User: The target is a phage baseplate plug family protein from Vibrio harveyi.

Target sequence: MIQRIPIEVLPNQSLEVLLGGRRYSLSIKCIGDSMAITIVRDDVTIIEGLIIPANEPLIPYKYLEDGNFVMRSDGDEIPYYENFGSSVRLLWVSQDELEQVRGSN

Starting minibinder: PKKLSKKELEKVKEEIKKFAEELKKKENPSAEDLIRLFDLLLEFFVGIGGSLPPGKEYSLNELIGIADKIEEYYEEYLEEHEDDEDNN

Predicted structure:
Amino acid sequence: MIQRIPIEVLPNQSLEVLLGGRRYSLSIKCIGDSMAITIVRDDVTIIEGLIIPANEPLIPYKYLEDGNFVMRSDGDEIPYYENFGSSVRLLWVSQDELEQVRGSN
Amino acid sequence: PKKLSKKELEKVKEEIKKFAEELKKKENPSAEDLIRLFDLLLEFFVGIGGSLPPGKEYSLNELIGIADKIEEYYEEYLEEHEDDEDNN
Repeated sequence: MIQRIPIEVLPNQSLEVLLGGRRYSLSIKCIGDSMAITIVRDDVTIIEGLIIPANEPLIPYKYLEDGNFVMRSDGDEIPYYENFGSSVRLLWVSQDELEQVRGSN
Repeated sequence: PKKLSKKELEKVKEEIKKFAEELKKKENPSAEDLIRLFDLLLEFFVGIGGSLPPGKEYSLNELIGIADKIEEYYEEYLEEHEDDEDNN
């Protein structure tokens, strides 16, 4: 499964979503010229204060991965909140889709 | 992901058709393939004044199914804009 997360065009925001049967609390904050994200899954902090890279998985460790997020950004521009409603969007991909790629052997 | 010109919409539409056909031939498409197909579809639907609903989950098969109907979605858009009116 893939889903677009409903983030707002705001420099600081928090939202709660159900993804893959887990409760996520996402906190996105503007720090200087960058955006930072904190990801809490079922009340366990998975990622805290990560400066959001463009077009790369946000959870970098496979042992923590149960689905993953990518901040998609046109032209590999650094994600910035003014663009959340246009060239920048947050996507979630379920673990089943991630494992389908890896389990092809 | 903005409203697109007719030429830009046709380019995105053709890329969607091409990529969906490529994915149908793959036995094991990657997560990057899934993300790219999603992004292309989102670009198209935003380009015609719509969107892919946030918070809705899509499987790869559902995205391919949407891509298979892309001509129908485009023709519907053209009919609604037959007189070149660009209001919502």

Reply: Every structure and binding outcome discussed here is a computational prediction, not a measurement.

User: Is a binder with D39Q expected to bind less well than the starting design?

Reply: Yes, weaker binding is predicted. D39, on the binder's second helix, forms salt bridges with target R72 and R89. Glutamine lacks the negative charge, which probably explains why this design has no reliable pose.

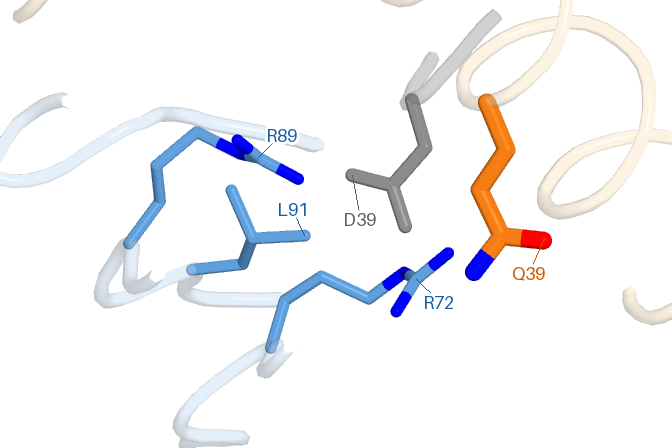
D39Q, old side chain gray and new orange, with target R72, R89 and L91 in blue. Each close-up shows one of several predicted models, with close polar atoms joined by dashes; the text counts only contacts that most of the models share.

User: Is binding gained or reduced with S59V?

Reply: Reduced, by prediction. Binder loop residue S59 rests against target M1, and with valine the binder's placement becomes uncertain. A larger, nonpolar side chain may not suit this spot.

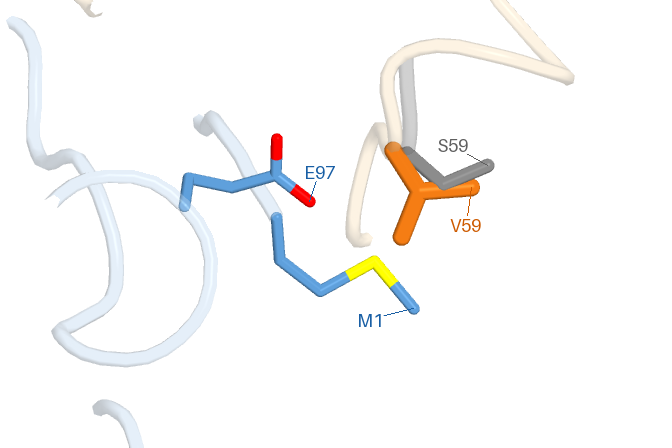
S59V laid onto the earlier design's pose, with target M1 and E97.

User: Does the P54V design retain less affinity than the parent sequence?

Reply: Yes, it is predicted to retain less. P54, in the same loop, lies against target R4 and P6. Valine yields no dependable pose, perhaps because its branched side chain fits poorly.

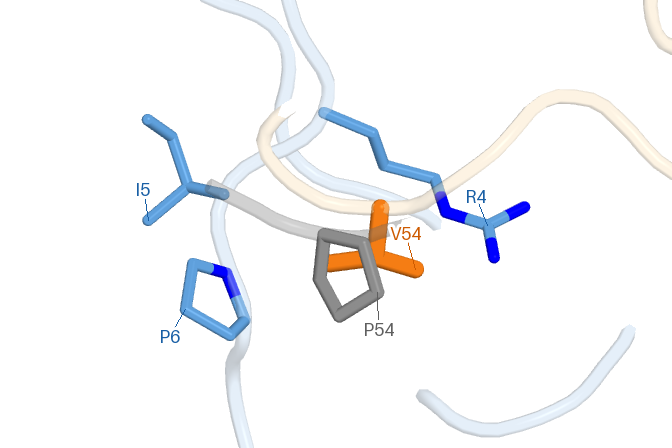
P54V with target R4, I5 and P6.

User: Would the P54A design outcompete the parent sequence for the target?

Reply: Yes, the predictions suggest it would, so P54A is carried forward. Alanine keeps the contacts with target R4 and P6, although binder P1 loses its contact with target S86. A methyl group may supply enough packing while letting the loop relax.

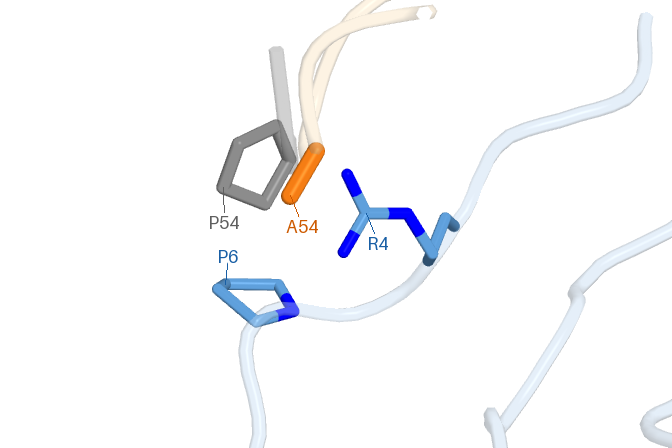
P54A with target R4 and P6.

User: How is the thermodynamic favourability of binding affected by E57K?

Reply: It is predicted to go down. Binder loop residue E57 touches target M1 and Q3 and hydrogen-bonds to Q3. Lysine leaves the pose uncertain, possibly because its side chain reverses the charge and cannot accept a hydrogen bond.

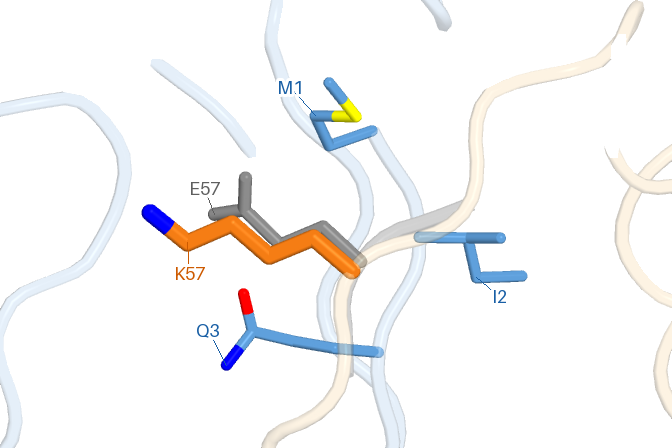
E57K with target M1, I2 and Q3.

User: Would you keep the L63I design or drop it?

Reply: Drop it; predicted binding suffers badly, and no clear pose emerges. L63, on the binder's third helix, only grazes target I2, so the contacts don't explain a loss this large.

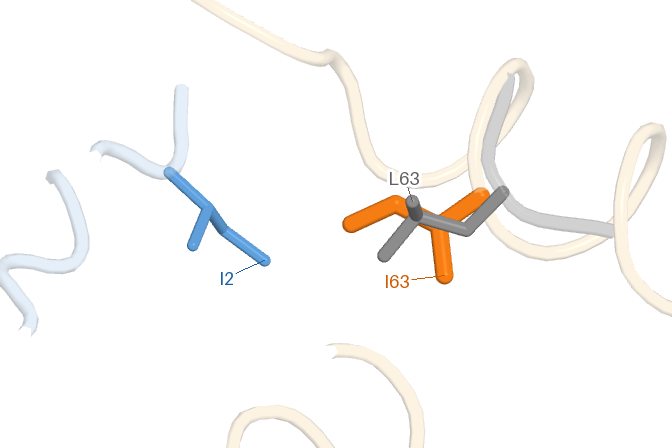
L63I with target I2.

User: With A54 in place, is the D39Q design expected to bind less well than the parent sequence?

Reply: Yes, much weaker binding is expected. Here D39 presses against target R72 and pairs with both R72 and R89. Glutamine again gives no reliable pose, supporting a need for the charge.

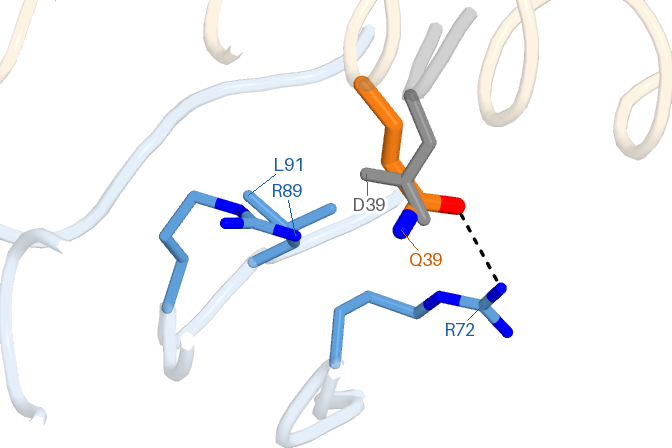
D39Q with target R72, R89 and L91.

User: Is binding gained or reduced with F38Y?

Reply: Gained, by prediction, and F38Y joins the parent sequence. Either ring, projecting from the second helix, sits against target I2, R4 and L91. Tyrosine preserves that packing and adds a hydroxyl, which may suit the polar end of R4.

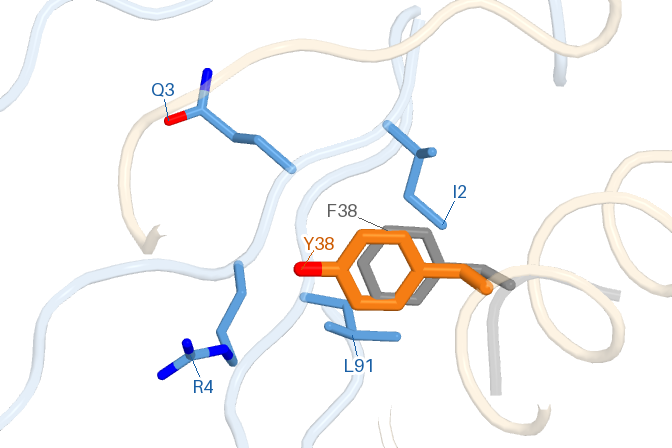
F38Y with target I2, Q3, R4 and L91.

User: Does the R36E design retain less affinity than the parent sequence?

Reply: No, it is predicted to retain about the same, so R36 stays. This second-helix arginine has no lasting target contact, while glutamate forms a salt bridge with target R72, and binder D39 gains packing against R72. Since D39 already pairs with that arginine, another acid here may add little.

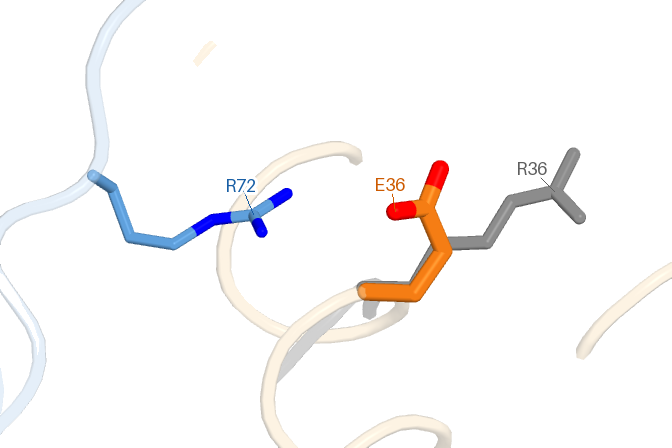
R36E with target R72.

User: Would the P1M design outcompete the parent sequence?

Reply: Plausibly not; they look evenly matched in the predictions, and P1 stays. The proline just brushes target G85, whereas methionine makes a backbone-to-backbone hydrogen bond with target S86. Pinning down a chain end may cost about what that bond gains.

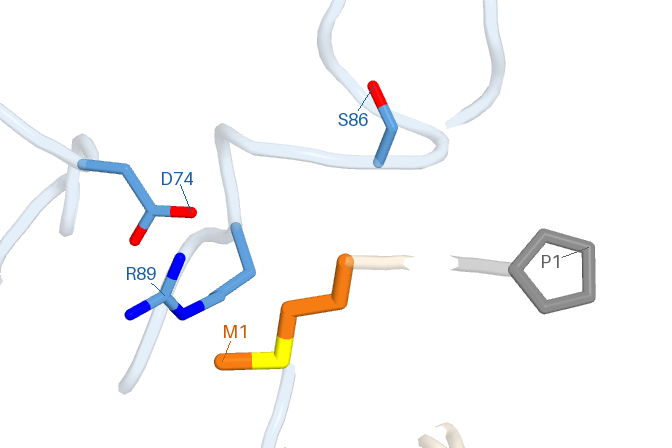
P1M, the old binder laid onto the new pose, with target D74, S86 and R89.

User: How does S59L affect the thermodynamic favourability of binding?

Reply: It is computed to fall sharply. S59 now only skims target M1, yet leucine leaves the binder without a settled pose. As with valine, the loop may need something smaller or more polar.

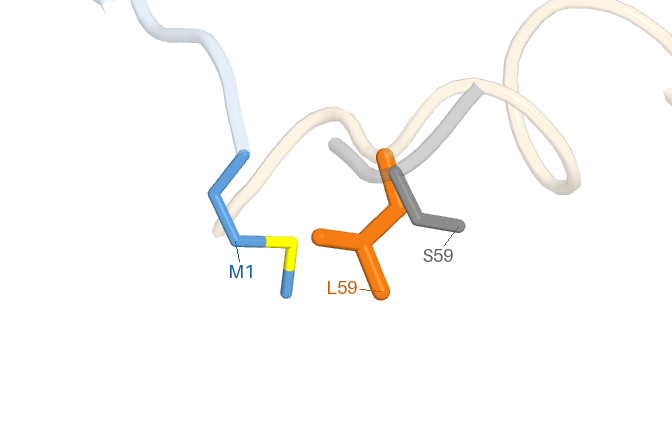
S59L laid onto the earlier design's pose, with target M1.

User: With Y38 in place, would you keep E57K or drop it?

Reply: Drop it; predicted binding suffers greatly. E57 lies against target M1 and Q3, while lysine keeps only Q3. The lost packing and reversed charge may both contribute.

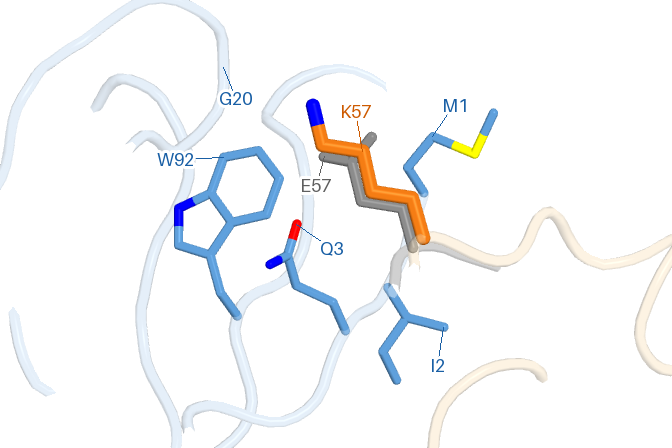
E57K with target M1, I2, Q3, G20 and W92.

User: Is the E57D design predicted to bind less well than the parent sequence?

Reply: Yes, far weaker binding is predicted, with no trustworthy pose. Aspartate keeps the charge but is one methylene shorter, suggesting that charge alone is not enough and that glutamate's reach toward target M1 and Q3 matters.

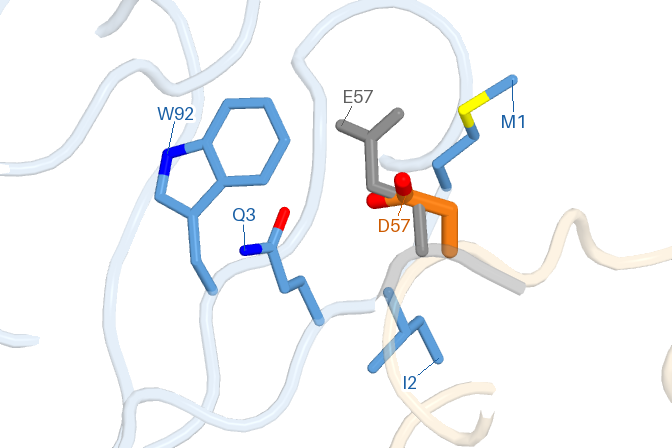
E57D with target M1, I2, Q3 and W92.

User: Is binding gained or reduced with K56W?

Reply: Greatly reduced, by prediction, and the pose becomes doubtful. Binder K56 makes only glancing contact with target I2 and Q3, which doesn't account for the loss. A bulky ring might distort the loop, where neighbouring G55 and Y58 hydrogen-bond to the target's backbone.

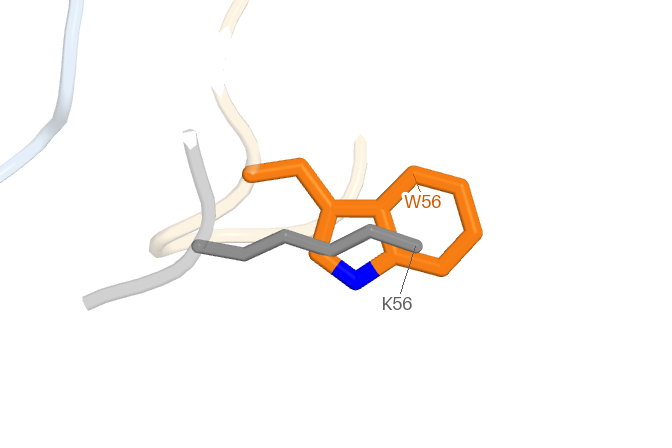
K56W, with no target residue near enough to draw.

User: Does the A54G design retain less affinity than the parent sequence?

Reply: Yes, it is expected to retain far less, and its placement is uncertain. Glycine removes the methyl that meets target R4 and P6, and probably loosens the loop. Together with the results for proline and valine, this suggests the position prefers a side chain, but a small one.

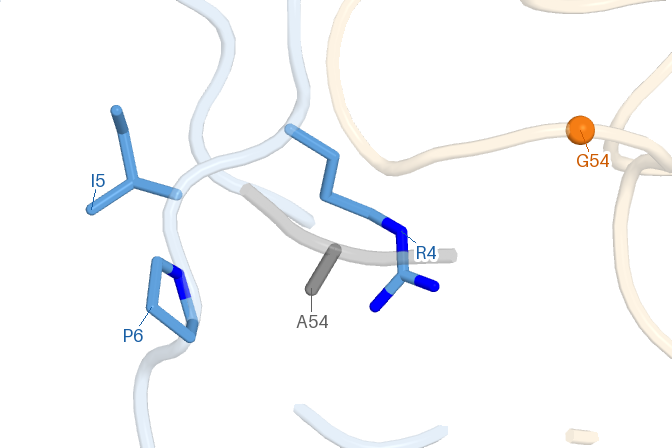
A54G laid onto the earlier design's pose, with target R4, I5 and P6.

User: Would the L52N design outcompete the parent sequence?

Reply: No, it is predicted to lose by a wide margin, with no convincing pose. Binder loop residue L52 hydrogen-bonds to target R4 through its backbone, as asparagine also could, so that contact doesn't explain the result. Leucine's hydrophobic side chain may hold the loop in shape.

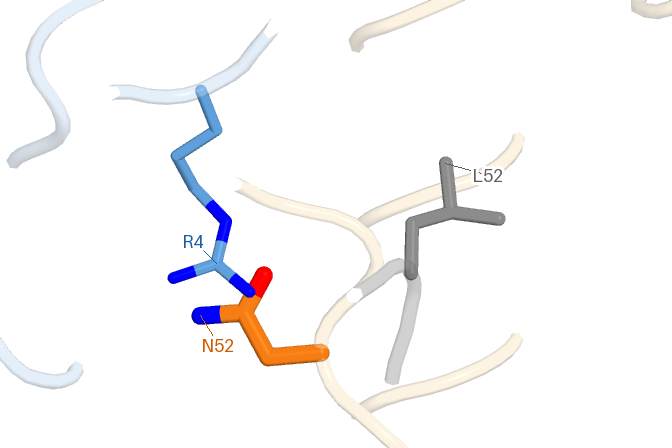
L52N laid onto the earlier design's pose, with target R4.

User: How is the thermodynamic favourability of binding affected by I35M?

Reply: It is predicted to go up, and I35M is carried forward. On the second helix, I35 touches target R72 and V93; methionine keeps both and also reaches I2, V70 and L91. Its longer, flexible chain probably fills this largely hydrophobic patch better. Elsewhere, binder E32 gains a salt bridge with target R72, while binder D39 and S59 settle against target R89 and M1, respectively.

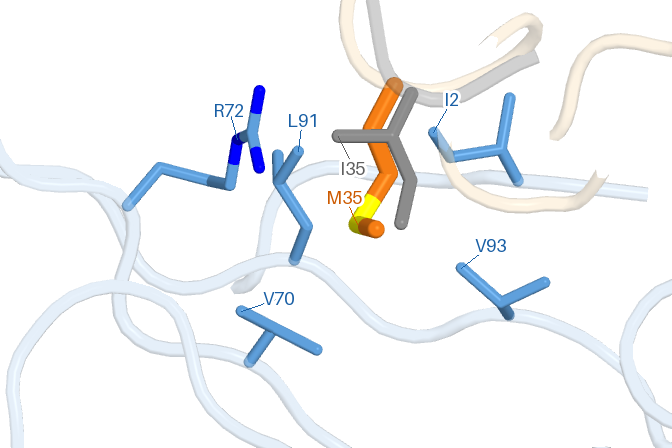
I35M with target I2, V70, R72, L91 and V93.

User: Would you keep the D39E design or drop it?

Reply: Drop it; modelled binding suffers. Glutamate keeps both salt bridges with target R72 and R89 and adds packing against R72, but binder S51 loses its hydrogen bond to target R4. The extra length may nudge the binder out of position.

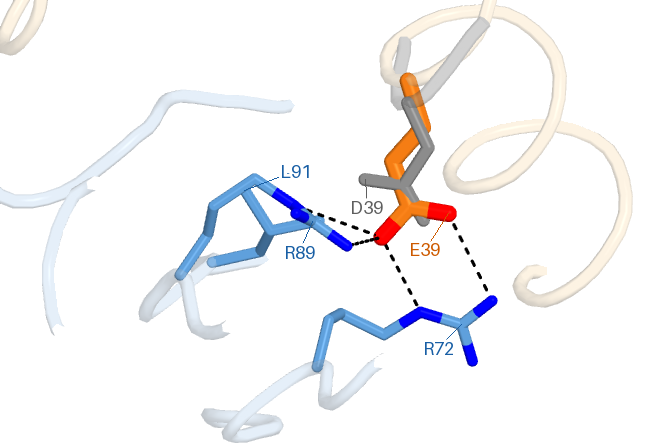
D39E with target R72, R89 and L91.

User: Which design is best overall?

Reply: The one carrying I35M, F38Y and P54A. It is predicted to bind far better than the starting design, and its interface is confidently modelled.

Final sequence: PKKLSKKELEKVKEEIKKFAEELKKKENPSAEDLMRLYDLLLEFFVGIGGSLPAGKEYSLNELIGIADKIEEYYEEYLEEHEDDEDNN

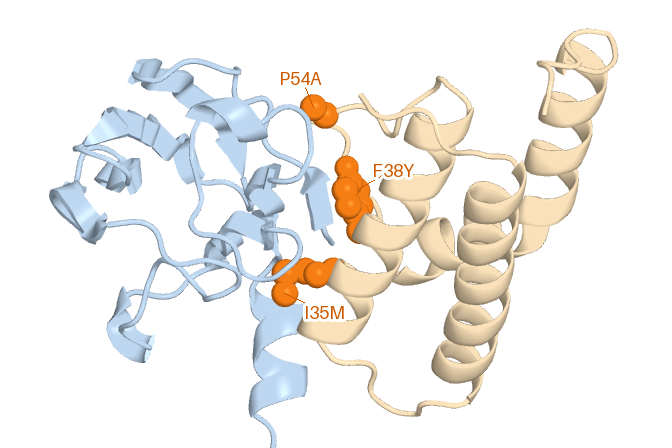
The final complex, target pale blue and binder pale orange, with side chains that differ from the start as orange spheres.

User: What does this target want from a binder?

Reply: The predictions favor a helix and a loop working together. On the helix, they favor flexible, hydrophobic methionine at 35 against target I2, V70, L91 and V93, and tyrosine at 38, which covers target I2, R4 and L91 and hydrogen-bonds to R4 in the final design. At 39 they prefer aspartate, a short acid pairing with target R72 and R89, over a neutral or longer side chain.

In the loop, the backbones of binder L52 and G55 hydrogen-bond to target R4, and that of Y58 to target I2. Around those bonds, the predictions favor hydrophobic leucine at 52, small alanine at 54, the longer acid glutamate at 57 and small, polar serine at 59. They disfavor asparagine at 52, glycine or valine at 54, tryptophan at 56, lysine or aspartate at 57, and larger nonpolar residues at 59. They also favor keeping binder L63: even a residue with little target contact may not be free to change.